The target was a DUF3768 domain-containing protein from Hyphomicrobiales.

Target sequence: MHNCFSWYYWKLAIMTLDPSEIKKTASIRALNDVLRTQGIGGQVIVVGGLAQMEDDGFRQKVVTAVRKQKIVTGDKDDPYSEHDFGQVVVDGQKFLWKIDYYDLDYKYASEAPENAKITQRVLSIMFASDY

Starting minibinder sequence: MSLRERVAEAIRRIARGEGEDDADLAEELRRDETTVIVFLDDDYITIIVYFDNPDSEVEVFREPRSEYPSIDDFIAWLEDEGISTEVLR

Predicted starting complex, target first:
Amino acid sequence: MHNCFSWYYWKLAIMTLDPSEIKKTASIRALNDVLRTQGIGGQVIVVGGLAQMEDDGFRQKVVTAVRKQKIVTGDKDDPYSEHDFGQVVVDGQKFLWKIDYYDLDYKYASEAPENAKITQRVLSIMFASDY
Amino acid sequence: MSLRERVAEAIRRIARGEGEDDADLAEELRRDETTVIVFLDDDYITIIVYFDNPDSEVEVFREPRSEYPSIDDFIAWLEDEGISTEVLR
């Protein structure tokens, strides 16, 4: 319960406009968007049923849809958006993607996702039903 | 001239000590919504100009490291010009 109380205060601090937190989030957003759209700065993997499909063309169609998705939130509209999670619809089916932040050994979560020097990014793409 | 071509020419000029000729590019890259990402692996240099706005473009420049042996001079120039820069390895 003590951790629940500390978590609550942390949530409230994130909801305020702190210039240093806004800059950290903008850095995270830039690194995440570059990984998603260019495949640079991390790993891009397909998981679950999507990875097991025999139809490589459809799999690539989904990956392309994630890469080309326009996310319009940023500093002016939602300065705390990290662009670390989203969904696309391809041929009437829903897919999810997410970016996870690990330490350099992939053992624990990164202590500072805005610091690419200590962070391994992994973008995972999957059927929404596999999430 | 495309942003990709302007960046390529700037890297070459800076390697020759002629970087003051790129002041217009530096001002353009200094905009608040812009981050230059330089990804360095063993064989290639990749430069991305990331724009954080609704009509964003990401400019990609990917060339062999052997073509740009002075990439560290370009990185130093980005930092000296106050351009928001991320260097990845």

All structures and binding effects described here came from computation, not measurement.

As a variant of the starting design, S84H was predicted to be a stronger binder. Position 84 lay in a binder loop, where neither the serine nor the larger histidine kept a steady contact with the target, so the contacts did not explain the gain. S84H was carried forward as the baseline.

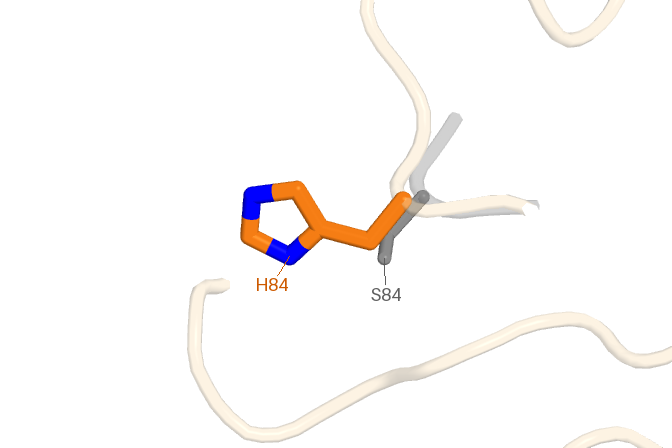
S84H is shown with the old side chain gray and the new one orange; target residues, blue in the close-ups, are too distant to appear here. Each close-up shows one of several predicted models, with close polar atoms joined by dashes; the text goes by what most predictions agree on, which may be fewer bonds.

The A8L/D52V variant's predicted affinity was lower than the baseline's. Binder position 8, in the first helix, had no steady target contact with either side chain. The loop residue D52 had formed a salt bridge with target R29, whereas the uncharged valine rested against target T73. Binder V60 also gained target Q38, while binder T46 lost target I40. The missing charge pair was a plausible cause, though the mutations were not separated.

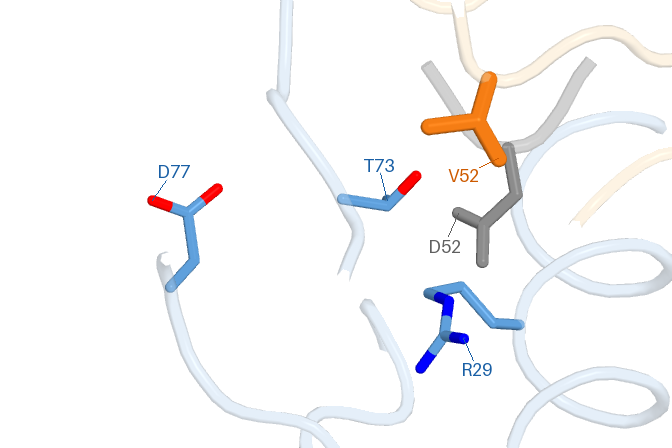
D52V is shown with target R29, T73 and D77.

F39M was rated a probably worse binder in the prediction. On the binder's first strand, both phenylalanine and methionine lay against target I40. Binder D55 gained a salt bridge to target K70, but binder T46 lost its contact with I40. A flexible thioether may have covered this hydrophobic spot less well than a rigid ring.

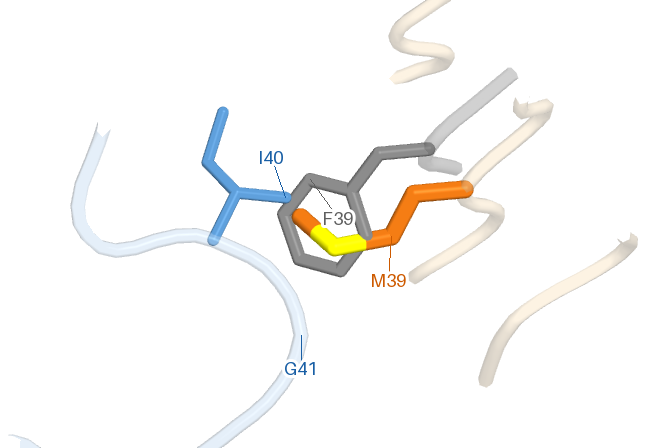
F39M is shown beside target I40 and G41.

Following L40P/D52N, the binder was expected to hold the target less tightly. Asparagine kept roughly the shape of D52 without its charge, and only grazed target R29. Binder T46 and E86 lost target I40 and L31, respectively, while binder V60 gained target Q38. Binder position 40 made no steady contact before or after, but proline lacks a backbone NH and could have disturbed the first strand.

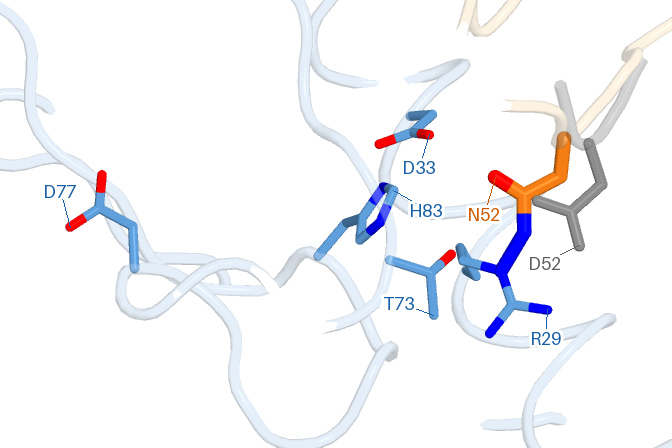
D52N is shown among target R29, D33, T73, D77 and H83.

The computed verdict on F39Y/T46E was that binding worsened greatly. Binder F39 and T46, on the first and second strands, had both leaned on target I40, and the variant could not be placed reliably on the target. A hydroxyl and a carboxylate were probably poor company for an isoleucine side chain, which offers neither a hydrogen bond.

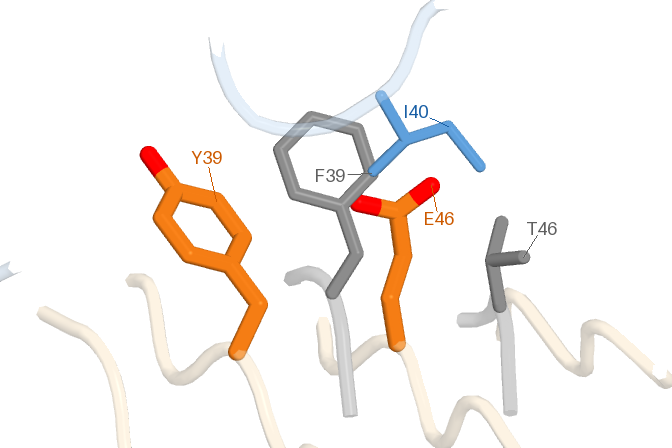
F39Y/T46E is shown with target I40.

As a variant of the baseline, V60F/E86Q was modelled as a weaker binder. On the third strand, V60 had only brushed target Q38, whereas phenylalanine reached target I40. On the fourth, Q86 kept the glutamate's contact with target L31 and added hydrogen bonds to the backbone of target E114 and A116. Binder D55 also paired with target K70, and binder L88 met target A116. These added contacts left the decline unexplained.

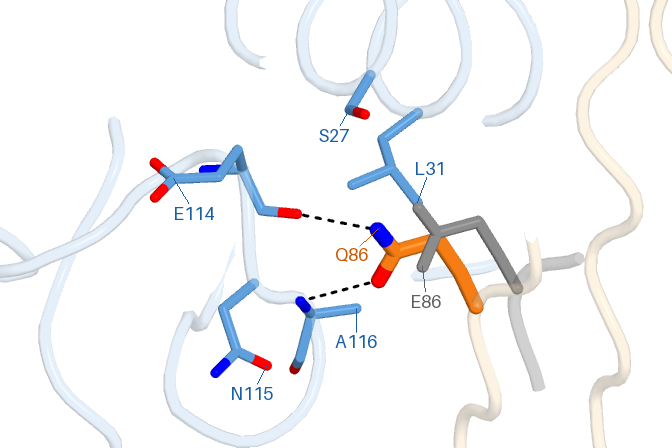
E86Q is shown with target S27, L31, E114, N115 and A116.

The D52V variant's computed affinity was far lower than the baseline's. Valine gave up the salt bridge and only skimmed target R29 and T73. This single mutation isolated the value of the aspartate, most likely its negative charge facing the arginine. Why the same mutation had cost less alongside A8L was unclear.

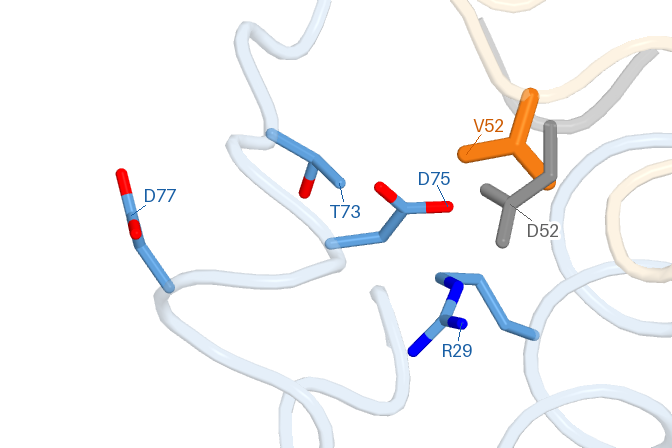
D52V is shown near target R29, T73, D75 and D77.

D52P/P54E was rated a probably much worse binder in the model. Proline at 52 exchanged the salt bridge with target R29 for a glancing contact with target T73. In the same binder loop, P54 had rested on target V72, but glutamate found no steady partner. An acid two positions along apparently could not stand in for D52, and moving the proline may also have reshaped the loop.

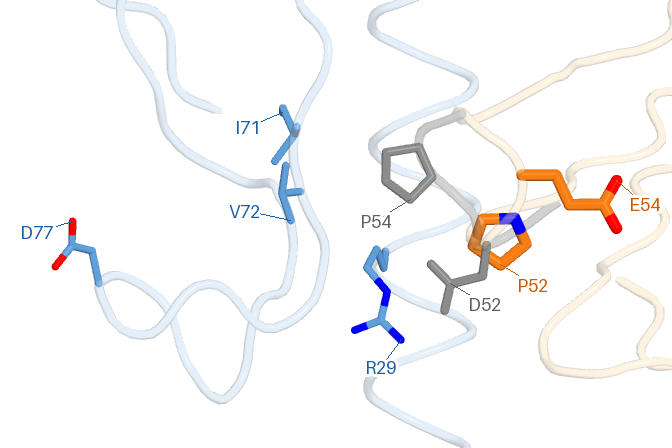
D52P/P54E is shown with target R29, I71, V72 and D77.

Following F39E/Y50I, the binder was predicted to bind far less tightly. No dependable model of the complex emerged. Binder Y50, on the second strand, had covered target A30, D33 and V34 and hydrogen-bonded to D33. Isoleucine had neither the ring nor the hydroxyl for that double role, while F39E put a charge where phenylalanine had met target I40. Either change could have been costly.

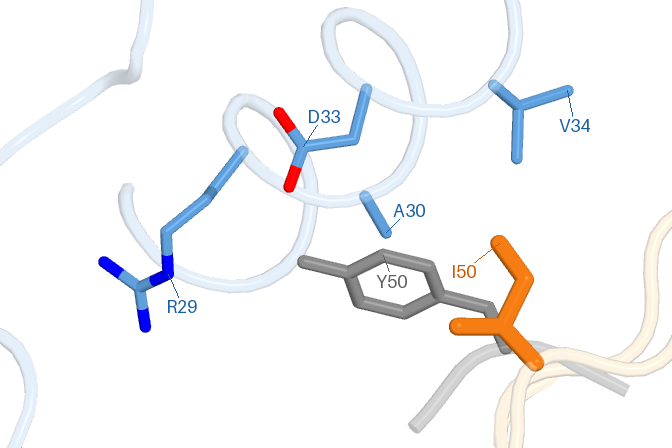
Y50I, laid onto the earlier design's pose, is shown with target R29, A30, D33 and V34.

For I37M/E86P, the computed verdict was weaker binding. On the first strand, I37 had touched target V34, and the longer methionine also reached target A30 and L31. Proline at 86 met target S27 instead of L31. Binder D55 gained the salt bridge to target K70, and binder T46 lost target I40. Proline may have distorted the fourth strand, but its effect could not be separated from the methionine's.

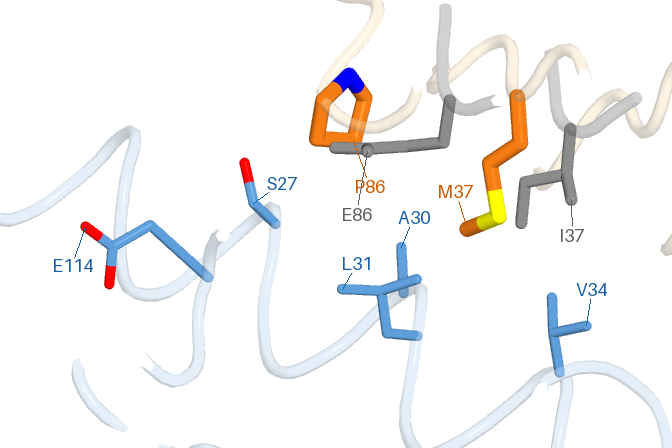
I37M/E86P is shown with target S27, A30, L31, V34 and E114.

As a variant of the baseline, F39Y was a weaker binder by prediction. The ring still lay against target I40, so the cost may have come from bringing a hydroxyl into nonpolar surroundings. The decline was smaller than for F39Y/T46E, suggesting that the glutamate had done additional harm in that pair.

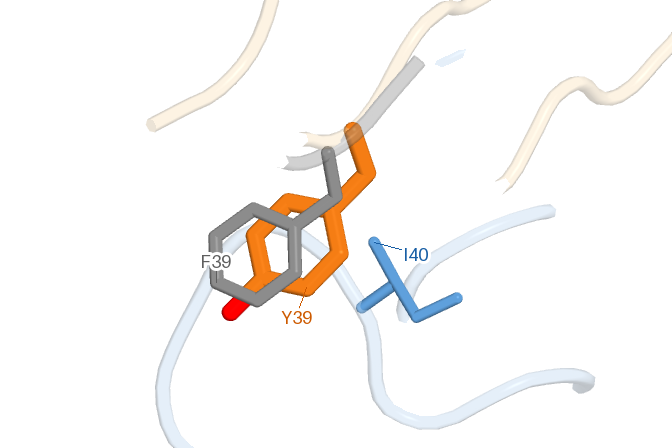
F39Y is shown beside target I40.

The D52A variant's modelled affinity fell far below the baseline's. Alanine removed the carboxylate that had paired with target R29, and the binder's position became uncertain. Since a small side chain also fared badly, loss of the acid explained the results at 52 better than crowding did.

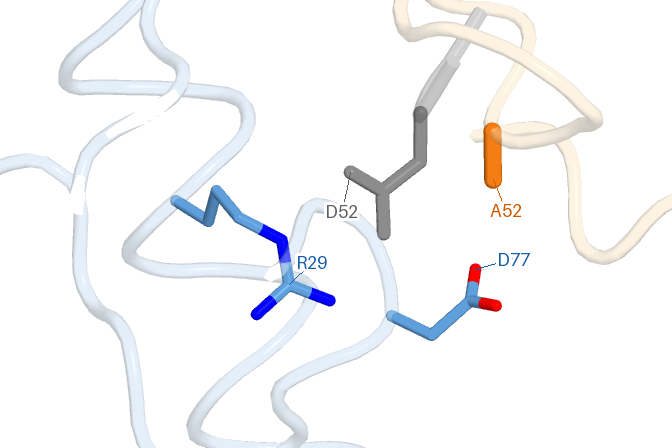
D52A is shown with target R29 and D77.

The prediction marked I37Y/E86A as probably a much worse binder. Binder I37 and E86 had touched target V34 and L31, respectively, and the variant had no trustworthy bound arrangement. Tyrosine may have been too bulky against the target helix, or alanine too short to reach L31.

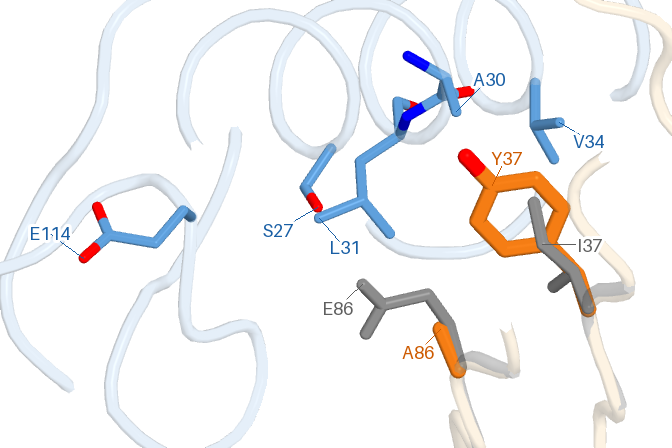
I37Y/E86A, laid onto the earlier design's pose, is shown with target S27, A30, L31, V34 and E114.

Following I37Y/D52R, binding was expected to be far weaker. The complex could not be modelled with confidence. Arginine put a positive charge where aspartate had paired with target R29, making repulsion plausible, and tyrosine again replaced the isoleucine that had met target V34. Changes at 52 alone had already been very costly, so the tyrosine's share remained unknown.

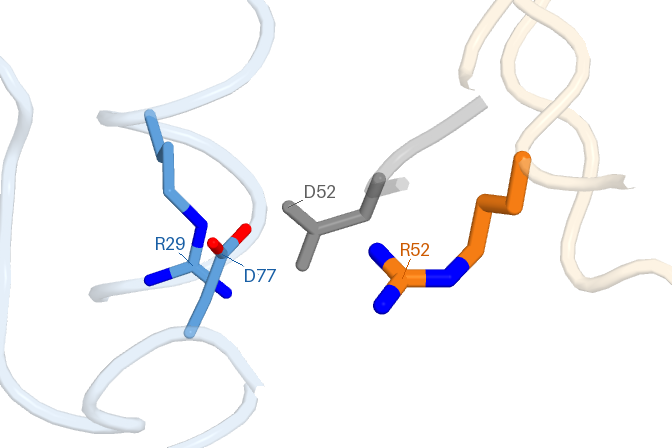
D52R, laid onto the earlier design's pose, is shown with target R29 and D77.

The computed verdict on Y50E/D55W was much weaker binding. Here too the binder's placement was unresolved. Glutamate removed the ring that had covered target A30 and V34, and would probably have been repelled by target D33, the tyrosine's hydrogen-bond partner. The binder's loop residue D55 had only grazed target K70, although a bulky tryptophan there could also have contributed.

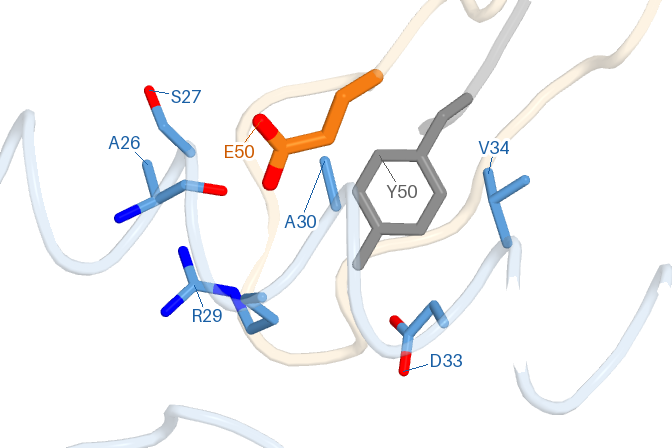
Y50E is shown with target residues including R29, A30, D33 and V34.

As a variant of the baseline, which still carried only S84H, T35I/S56P was predicted to be a far stronger binder. On the first strand, T35 had touched target A30, while isoleucine covered both A26 and A30, a nonpolar match for their methyl groups. The loop residue S56 had lacked a steady partner, but proline settled against target H83 and may have stiffened the loop. Binder I37 also gained target A30, and binder H84 reached target K23. Neither mutation could be credited alone, and both entered the baseline.

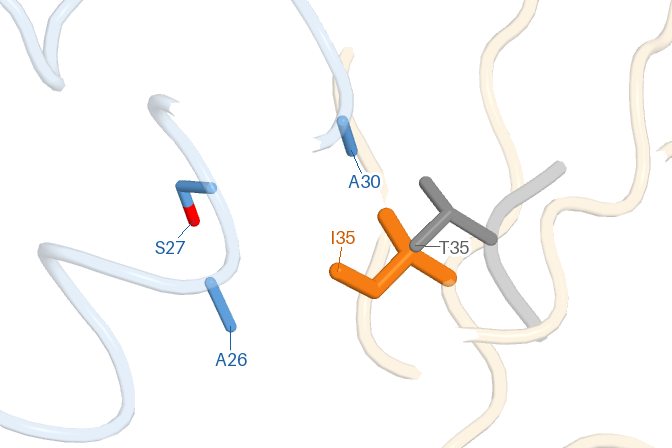
T35I is shown with target A26, S27 and A30.

The P54E/E86I variant's predicted affinity was higher than that of this new baseline. Binder P54 had only brushed target W7 and V72. Glutamate packed against both and made a backbone-to-backbone hydrogen bond with target T73, so release from proline's backbone constraints may have mattered more than charge. At binder position 86, isoleucine replaced a hydrogen bond to target S27 with packing against S27 and the hydrophobic L31. Both mutations were carried forward. E54 had found no steady partner alongside D52P, suggesting that its contacts depended on the surrounding loop.

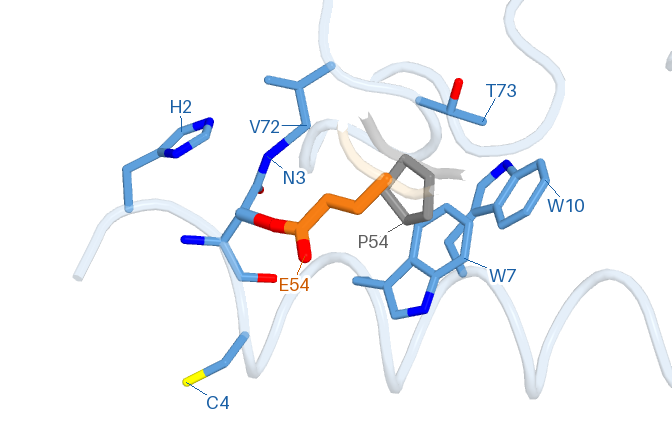
P54E is shown with target residues including W7, V72 and T73.

I48V/I86E was rated a probably worse binder in the prediction. On the second strand, the shorter valine at 48 still touched target V34. Glutamate at 86 regained its hydrogen bond to target S27 but lost target L31, as did binder L88. Binder I37 shifted from target V34 to L31, and binder F39 picked up target V34 and G41. The pair may have loosened the hydrophobic fit along the target helix, and neither mutation was kept.

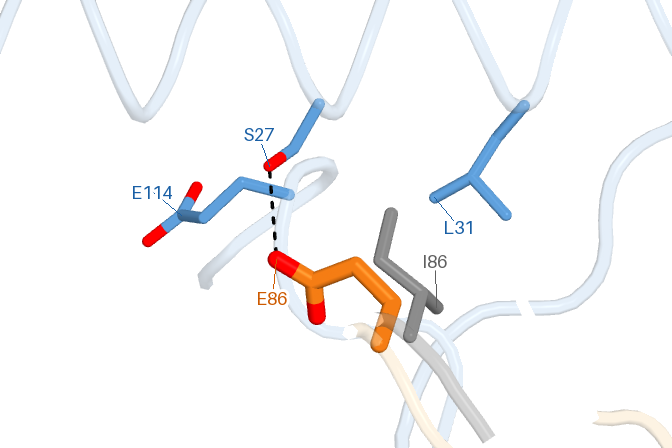
I86E is shown with target S27, L31 and E114.

The best design overall carried T35I/P54E/S56P/S84H/E86I. It was predicted to bind far better than the start, with a confidently modelled interface.

Final sequence: MSLRERVAEAIRRIARGEGEDDADLAEELRRDETIVIVFLDDDYITIIVYFDNEDPEVEVFREPRSEYPSIDDFIAWLEDEGIHTIVLR

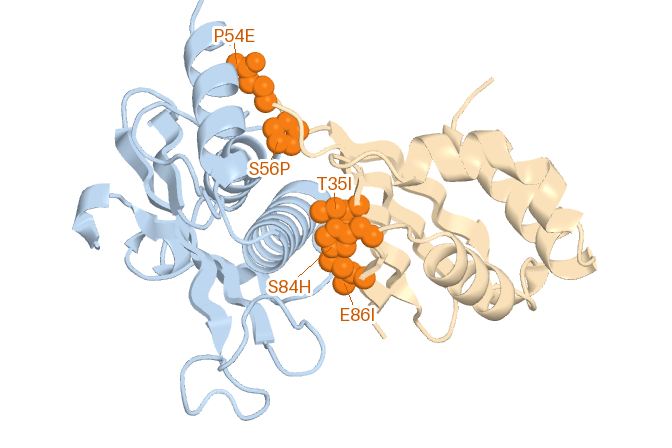
The whole final complex is shown with the target pale blue, the binder pale orange and the side chains that differ from the start as orange spheres.

The predictions favored a binder that laid nonpolar strand residues along the target's helix. Binder I35 covered target A26 and A30, binder I37 and I48 met target V34, and binder I86 and L88 met target L31. At binder position 39, phenylalanine suited target I40 better than methionine or tyrosine did. Two polar interactions accompanied this packing. The salt bridge from binder D52 to target R29 was the better supported, since every variant that replaced the aspartate fared worse. Binder Y50 supplied a ring and a hydrogen bond to target D33, though it was only ever changed alongside another residue.

Around this core, the predictions favored histidine at binder position 84 and, as members of paired mutations, P56 against target H83 and E54 against target W7, V72 and T73. They disfavored losing the acid at 52 and adding polar or charged groups beside target I40. Variants with tyrosine at 37 or proline in a strand also fared worse, although those changes were never isolated, and additional contacts alone did not ensure stronger predicted binding.